# Nanobody edits against a PTS EIIB type-2 domain-containing protein

The target is a PTS EIIB type-2 domain-containing protein from Bacillota.

Target sequence: MAGKLKLLVCCGNGAGTSMMIKLNVEKVTKKMGLGIQEIRHCAVSEGKSAAGQYDIVLCSKNFVSMFADAEKRGTKIVGLKNVMSAKEIEEGLAAAINK

Starting nanobody, numbered sequentially along the chain: QVQLVESGGGPVEAGGSLRLSCAASGRTFDGYIDAWFRQAPGKEREFLSVLGVFGTILSIADSVKGRFTMSRDPAKITVYLQMNGLKPEDTAVYYCAAQRVSFHFDRRSPSDYKDWGQGTQVTVSS

Co-folded model of the target and the binder:
């Protein structure tokens, strides 16, 4: 039950790029030992409308402002400078899950 | 069973440096965060710094920022605290702690950590 997270991974236009970021996020969450219910990937435009259904959105830092509405509703937004950086993903996730 | 053993404490003059070590057994770094706390006589345990599963410093107390730095050696499953510019106020028993990463824990709170070392004394003379 509770304690499992729903994550949304968004990139600019390439679904393949968001897939690669998703796979890296999966690796990081496994190393952290986090309970994950779902990790979904999509383009940022699609993610904007879906984001409110997720606990955390991970995206390139350039796109963080597009998720402002979801953020107001309680979704945590993690903007990444280097979307492939395991250290940066860990930092973002740790900040989001720490109350 | 996770065991943590601190070492490297001792007397040091003000302005000096020490490196503390925390050797872990019974686990890897996967799924764990590692932290340093200290306790001066008559005071509560004070958070110093916490290291993530990839060796990134996730947080550091303002009181030691710029002077203390955490690191680790994955091959030895050992966490370090490099302490520079030591002051008499840094005199305390230093503890390492470890906790499995979980949802909604407070990484700065001693009560949220389950695994602790027995501590190593650092004494800074003026």
């Amino acid at each position: 039950m509770a304690g499992k997270l729903k994550l949304l991974v968004c990139c600019g236009n390439g679904a393949g790029t968001s897939m690669m970021i998703k796979l890296n996020v999966e690796k990081v969450t496994k190393k952290m030992g986090l309970g994950i219910q779902e990790i979904r990937h999509c383009a940022v435009s699609e993610g904007k409308s879906a984001a409110g259904q997720y606990d955390i959105v991970l995206c390139s830092k350039n796109f963080v402002s597009m998720f402002a509405d979801a953020e107001k509703r309680g979704t945590k937004i993690v903007g990444l400078k280097n979307v492939m950086s395991a250290k940066e993903i860990e930092e973002g996730l740790a900040a989001a899950i720490n109350k | 069973q996770v065991q943590l053993v601190e070492s490297g404490g001792g007397p040091v003059e003000a302005g000096g440096s020490l490196r503390l070590s925390c050797a872990a057994s019974g686990r890897t770094f996967d799924g764990y965060i590692d932290a340093w706390f200290r306790q001066a006589p008559g005071k509560e345990r004070e958070f110093l710094s916490v290291l993530g599963v990839f060796g990134t410093i996730l947080s550091i107390a303002d009181s030691v920022k710029g002077r203390f730095t955490m690191s680790r050696d994955p091959a030895k499953i050992t966490v370090y605290l490099q302490m520079n510019g030591l002051k008499p106020e840094d005199t305390a028993v230093y503890y390492c702690a470890a906790q499995r990463v979980s949802f909604h824990f407070d990484r700065r709170s001693p009560s949220d950590y389950k695994d602790w070392g027995q501590g190593t004394q650092v004494t800074v003379s003026s």

All structures and binding effects described here are computed predictions, not measurements.

## Trial 1: Phe103→Leu

Phe103→Leu, in CDR3, is predicted to be helpful. Leucine keeps the phenylalanine's contacts with target Leu5 and Ile97 and adds Gly3, while binder Ser102 gains a backbone hydrogen bond to target Asn98. A smaller, branched side chain may fit this aliphatic patch better than a flat ring. The variant becomes the baseline.

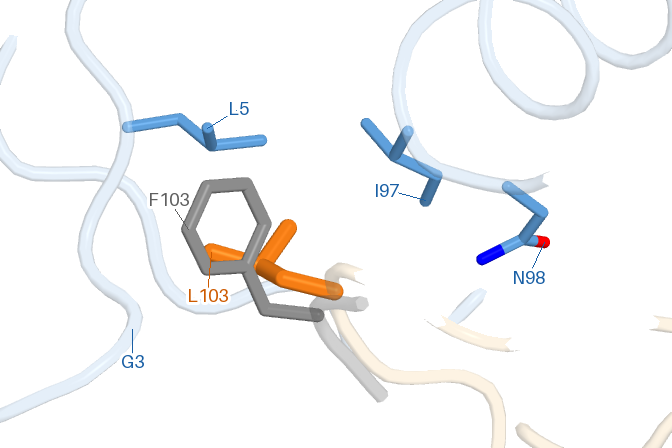
Phe103→Leu near target Gly3, Leu5, Ile97 and Asn98, with the old side chain gray, the new one orange and target residues blue. These views use one predicted model apiece and draw its polar contacts as dashes; the text goes by what most predictions agree on, which may be fewer bonds.

## Trial 2: Val101→Ile, Phe105→Met, Arg107→Val

With these three CDR3 edits, predicted affinity increases greatly. Ile101 stays against target Met32 and trades Leu34 for Ile97. Met105 retains the backbone bond to target Lys99 but loses contact with Asn98. Val107 still rests on target Asn98 and bonds to it through its own backbone, replacing the arginine's bond to Lys99.

Elsewhere, binder Thr56 gains a hydrogen bond to target Glu90, binder Leu58 reaches target Glu90 and Ala94, and Ser102 loses its bond. The gain cannot be assigned to one edit, and all three enter the baseline.

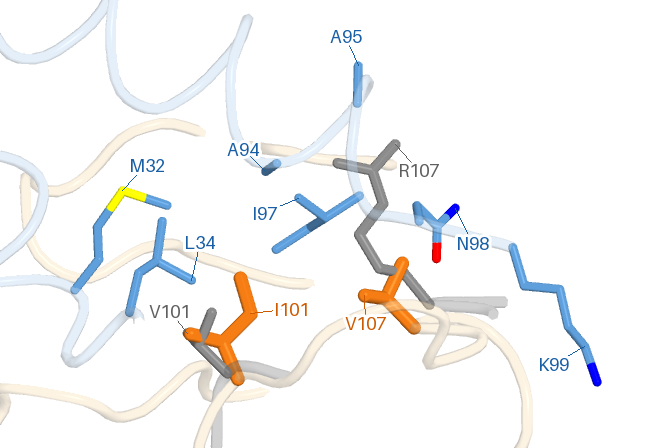
Val101→Ile and Arg107→Val with target Met32, Leu34, Ile97, Asn98 and Lys99.

## Trial 3: Gly52→Arg, His104→Thr, Asp106→Gln

This combination is predicted to be very harmful, and no reliable complex emerges. In the baseline, CDR2 Gly52 grazes target Glu90, while in CDR3 His104 bonds backbone to backbone with target Ile97 and Asp106 skims Asn98 and Lys99. Arginine could in principle pair with a glutamate, but there are no dependable new contacts to interpret. The edits are discarded.

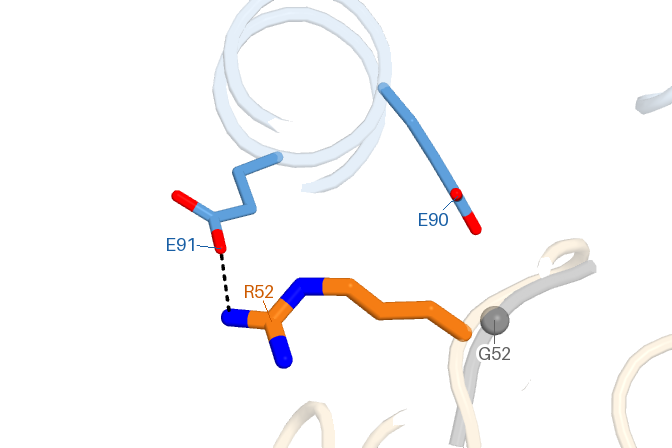
Gly52→Arg beside target Glu90 and Glu91.

## Trial 4: Val53→Leu, Leu103→Val

Predicted affinity decreases sharply, and the binder's placement becomes uncertain. Val53, in CDR2, had rested on target Lys31 and Met32 with its backbone bonded to Glu90. Leucine may crowd that site, or valine at 103 may be too short to span target Gly3, Leu5 and Ile97. Neither edit is kept.

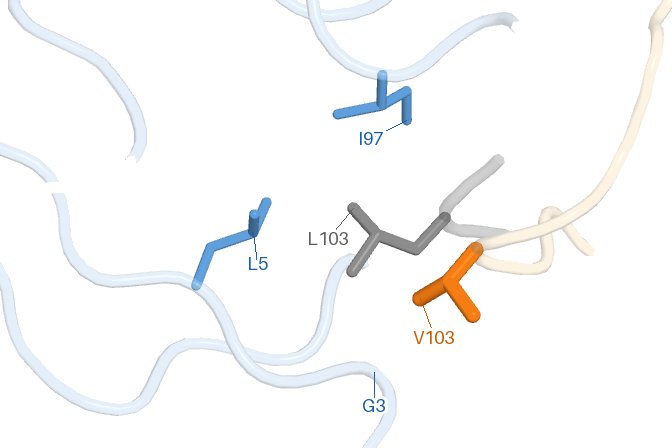
Leu103→Val laid onto the earlier design's pose, with target Gly3, Leu5 and Ile97.

## Trial 5: Asp30→Glu, Ile101→Val, Asp106→Ser

Together these edits are predicted to be strongly harmful. In CDR1, Glu30 still touches target Lys31 but loses the aspartate's salt bridge, despite carrying the same charge. Val101 only brushes target Met32, Leu34 and Ile97, and position 106 remains marginal. Binder Thr56 and Leu58 also lose their hold on target Glu90. Weaker pairing and looser packing plausibly add up, and the baseline stands.

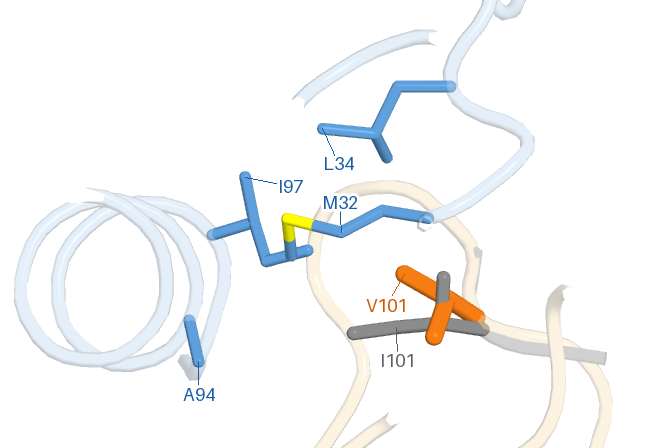
Ile101→Val near target Met32, Leu34, Ala94 and Ile97.

## Trial 6: Ile33→Leu, Asp112→Glu

Predicted affinity increases with this conservative pair. Neither position 33 in CDR1 nor 112 in CDR3 has a steady target contact, before or after. The interface actually loses binder Leu58's contact with target Glu90, Ile101's with target Ile97, and Val107's backbone bond to target Asn98. The contacts do not explain the gain, though an effect on loop shape is possible. Both edits are carried forward.

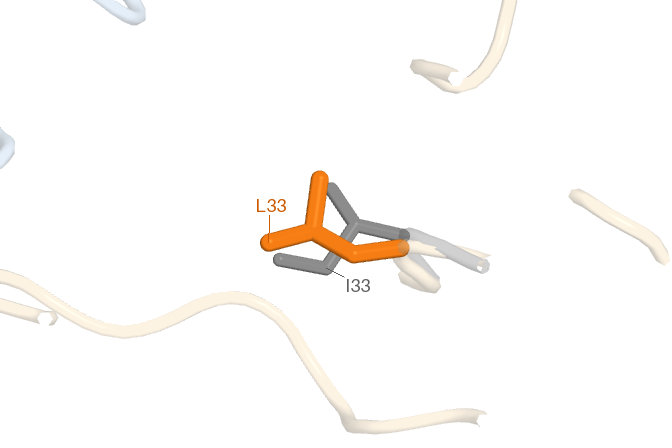
Ile33→Leu, with no target residue close enough to be drawn.

## Trial 7: Asp30→Gly, Phe54→Met, Ile101→Leu

A large decrease in predicted affinity follows. Gly30 has no side chain to bridge to target Lys31. In CDR2, Met54 keeps target Lys31 and Glu90 but gives up the ring's contacts with Val28 and Ala86. Leu101 adds target Leu34 and Ile97, and binder Thr56 and Leu58 also gain contacts, which apparently cannot offset those losses. The set is dropped.

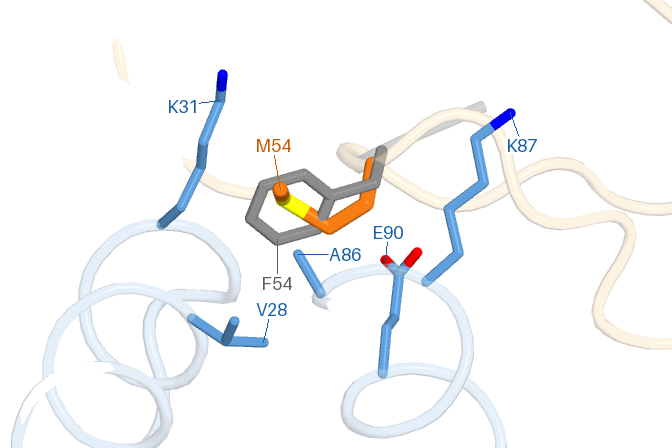
Phe54→Met among target Val28, Lys31, Ala86, Lys87 and Glu90.

## Trial 8: Gly52→Ser, Val53→Ile

These adjacent CDR2 edits are predicted to be very harmful, leaving no trustworthy binding mode. Both add bulk where the loop meets target Glu90, and Val53 already lay against target Lys31 and Met32. Crowding at 53 would fit trial 4 as well, but neither trial isolates it. The baseline is unchanged.

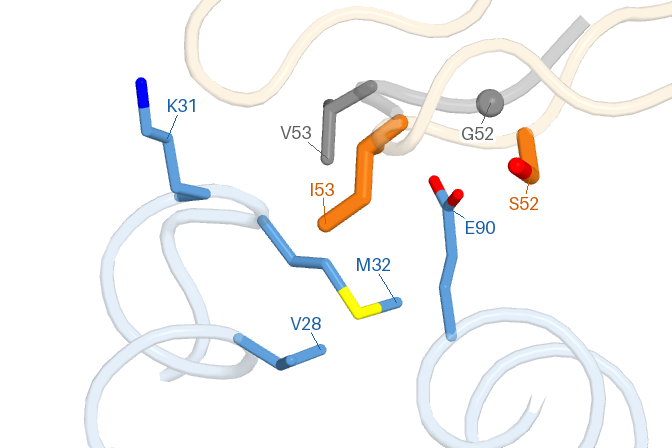
Val53→Ile and Gly52→Ser laid onto the earlier design's pose, with target Val28, Lys31, Met32 and Glu90.

## Trial 9: Gly55→Phe

For Gly55→Phe, in CDR2, predicted affinity decreases. Glycine lightly touched target Lys87 and Glu90, whereas phenylalanine only skims Lys87. Binder Phe54 gains target Lys87 and binder Leu58 gains target Glu90 and Glu91, so the loss is not simply one of contacts. The ring may be left poorly buried beside charged residues, and it is not adopted.

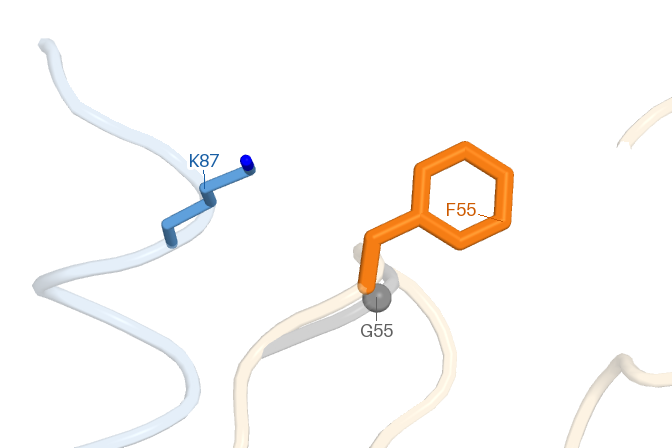
Gly55→Phe beside target Lys87.

## Trial 10: Met105→Tyr, Asp106→Thr

This CDR3 pair is predicted to be highly harmful. Tyr105 keeps the backbone bond to target Lys99, lies against Ile97 and Asn98, and bonds to the backbone of Ala94; Thr106 stays peripheral. However, binder Leu103 and His104 both lose their links to target Ile97. The tyrosine may gain its contacts by displacing more valuable ones. Both edits are set aside.

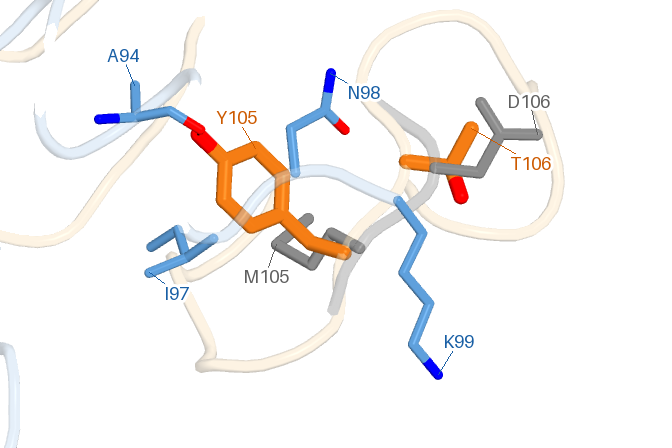
Met105→Tyr and Asp106→Thr with target Ala94, Ile97, Asn98 and Lys99.

## Trial 11: Gly52→Asn, Ile101→Phe

Predicted affinity decreases steeply, and the complex cannot be modelled with confidence. Gly52 had been at the edge of target Glu90, and Ile101 against target Met32. An aromatic ring may be too large at 101, but its effect cannot be separated from that of the asparagine. The baseline is retained.

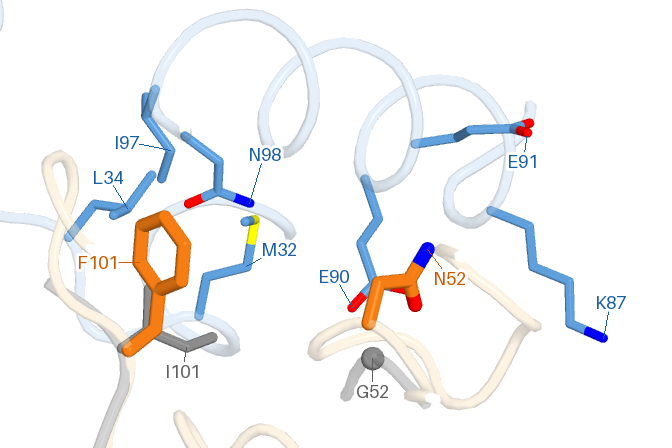
Ile101→Phe and Gly52→Asn laid onto the earlier design's pose, with target Met32, Leu34, Glu90 and Ile97.

## Trial 12: Gly52→Ser, Gly55→Ser, Leu58→Ile

These three CDR2 edits are predicted to be severely harmful and yield no credible pose. They replace two glycines near target Glu90 and reshape the side chain resting on target Ala94. Lost backbone freedom or altered packing could be responsible. None is kept.

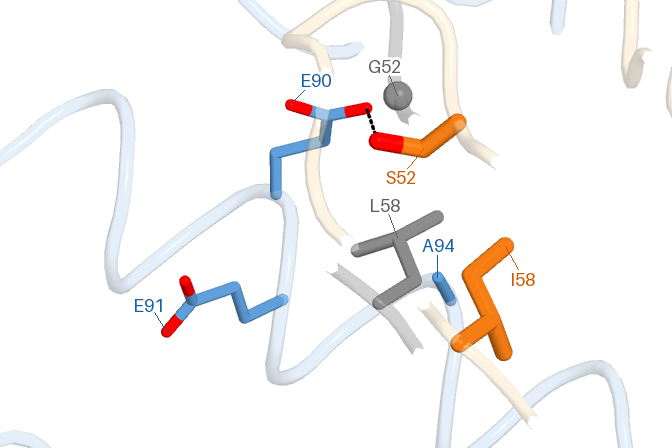
Leu58→Ile and Gly52→Ser near target Glu90, Glu91 and Ala94.

## Trial 13: Gly52→Ser, Phe54→Tyr, Leu103→Asp

The result is a large decrease in predicted affinity, with no dependable placement. Besides repeating serine at 52, the variant adds a hydroxyl to the ring contacting target Val28 and Ala86, and puts a charge where leucine met target Leu5 and Ile97. Burying polar groups at either greasy site would probably be costly. The baseline holds.

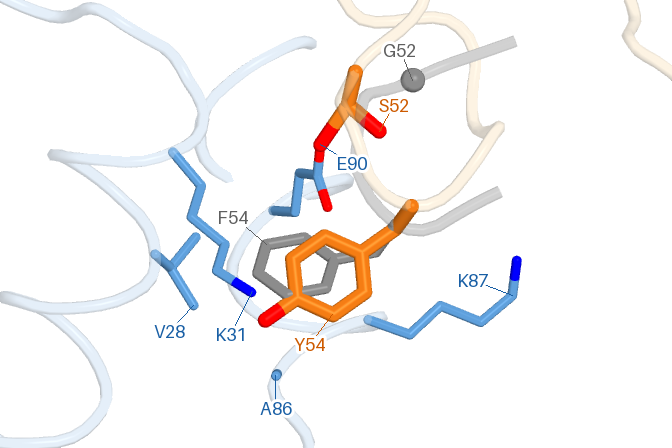
Phe54→Tyr and Gly52→Ser with target Val28, Lys31, Ala86, Lys87 and Glu90.

## Trial 14: Ile101→Val, Leu103→Phe

Restoring these two starting residues is predicted to be very harmful, and the binding mode becomes unclear. The edits alter the side chains facing target Met32 and target Gly3, Leu5 and Ile97. The direction agrees with trials 1 and 2, although the starting design accommodated both residues, so context probably matters. They are not carried forward.

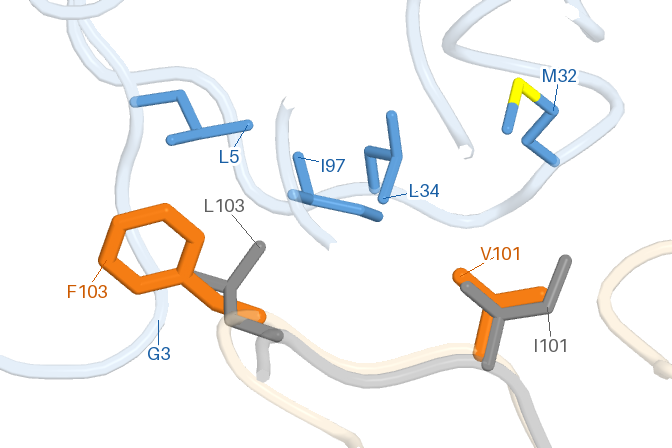
Leu103→Phe and Ile101→Val with target Gly3, Leu5, Met32, Leu34 and Ile97.

## Trial 15: Leu103→Phe, Met105→Phe

Here predicted affinity decreases markedly. Phe103 keeps target Leu5 and Ile97 but loses Gly3, mirroring trial 1, while Phe105 preserves the backbone bond to target Lys99. Binder Leu58, Ile101 and Val107 gain contacts, so the contacts account poorly for so large a drop. Leucine and methionine stay in the baseline.

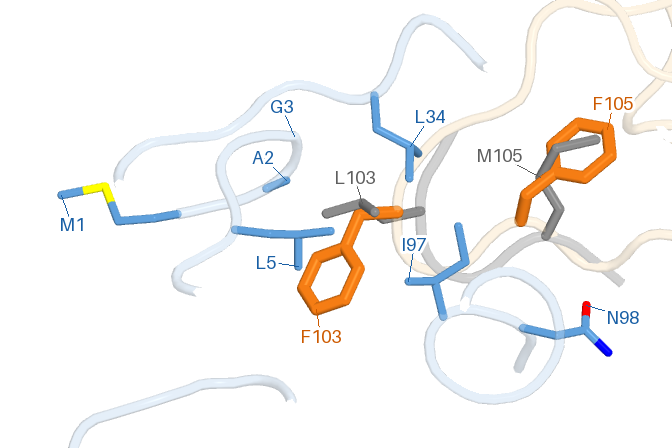
Leu103→Phe and Met105→Phe near target Gly3, Leu5, Ile97 and Asn98.

## Trial 16: Gly55→Pro, Asp106→Tyr

This pair is predicted to be harmless, with essentially no net change. Two glancing contacts become firmer: Pro55 makes a backbone hydrogen bond to target Lys87, and Tyr106 lies against target Lys99. Binder Leu58 also regains target Glu90. These additions may be worth little, or the edits may offset each other. The baseline is not replaced.

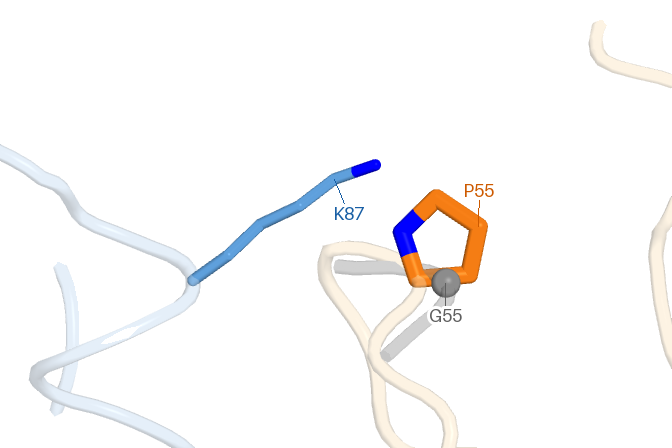
Gly55→Pro beside target Lys87.

## Trial 17: Gly31→Lys, Gly52→Tyr

Replacing these two glycines is predicted to be helpful. In CDR1, binder Lys31 keeps the backbone bond to target Lys31 and adds contacts with target Met32 and Gly33. Where Gly52 only grazed target Glu90, tyrosine contacts Met32, Glu90 and Ala94 and hydrogen bonds to Asn98.

Binder Gly55 and Thr56 gain backbone bonds to target Glu90 and Phe54 reaches target Lys87, although Val53 loses target Met32. Position 52 thus has room for a large residue, and a ring with a polar tip plausibly fills it well, but the credit cannot be divided between the edits. Both join the baseline.

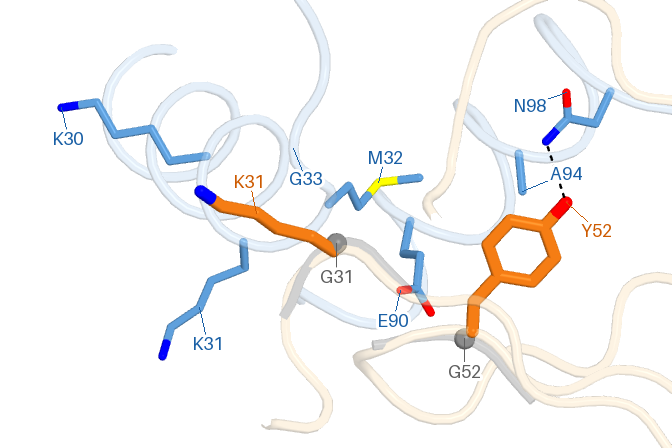
Gly31→Lys and Gly52→Tyr with target Lys31, Met32, Gly33, Glu90, Ala94 and Asn98.

## Trial 18: Asp30→Val, Ile101→Trp

Predicted affinity decreases greatly, and no convincing complex remains. Valine cannot form Asp30's salt bridge with target Lys31, and tryptophan is far bulkier than the isoleucine beside target Met32. Either could be responsible, and both are discarded.

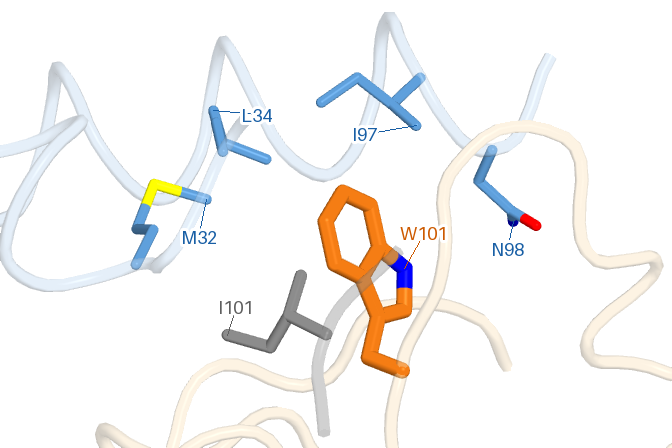
Ile101→Trp near target Met32, Leu34, Ile97 and Asn98.

## The final design and what the target wants

The best design is the baseline from trial 17, carrying Gly31→Lys, Ile33→Leu, Gly52→Tyr, Val101→Ile, Phe103→Leu, Phe105→Met, Arg107→Val and Asp112→Glu. Its predicted affinity is far higher than that of the start, and its interface is modelled with confidence.

Final sequence: QVQLVESGGGPVEAGGSLRLSCAASGRTFDKYLDAWFRQAPGKEREFLSVLYVFGTILSIADSVKGRFTMSRDPAKITVYLQMNGLKPEDTAVYYCAAQRISLHMDVRSPSEYKDWGQGTQVTVSS

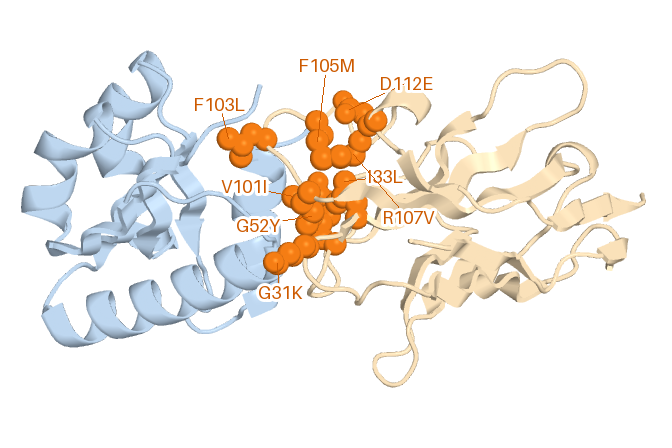
The final complex, with the target pale blue, the binder pale orange and side chains that differ from the start as orange spheres.

In CDR1, the predictions favor a short acidic side chain, Asp30, paired with target Lys31, and a binder Lys31 lying along target Met32 and Gly33. In CDR2, they favor two aromatic residues: Tyr52 reaching from target Met32 to Asn98, and Phe54 against target Val28 and Ala86. The backbone of binder residues 53 to 56 bonds to target Glu90, with compact side chains at 53 and 55, while Leu58 covers target Ala94 and Ala95.

In CDR3, they favor medium-sized hydrophobic residues: Ile101 on target Met32, Leu103 on target Gly3, Leu5 and Ile97, and Met105 and Val107 on target Asn98. Backbone bonds from binder residues 104, 105 and 107 secure the loop to target Ile97 and Lys99.

The clearest things to avoid are phenylalanine at 55 and at 103, each tested alone. More tentatively, because these edits came in combinations, the predictions disfavor replacing Asp30, Phe54 or Ile101, enlarging Val53, placing serine, asparagine or arginine at 52, shortening or charging Leu103, and putting a ring at 105.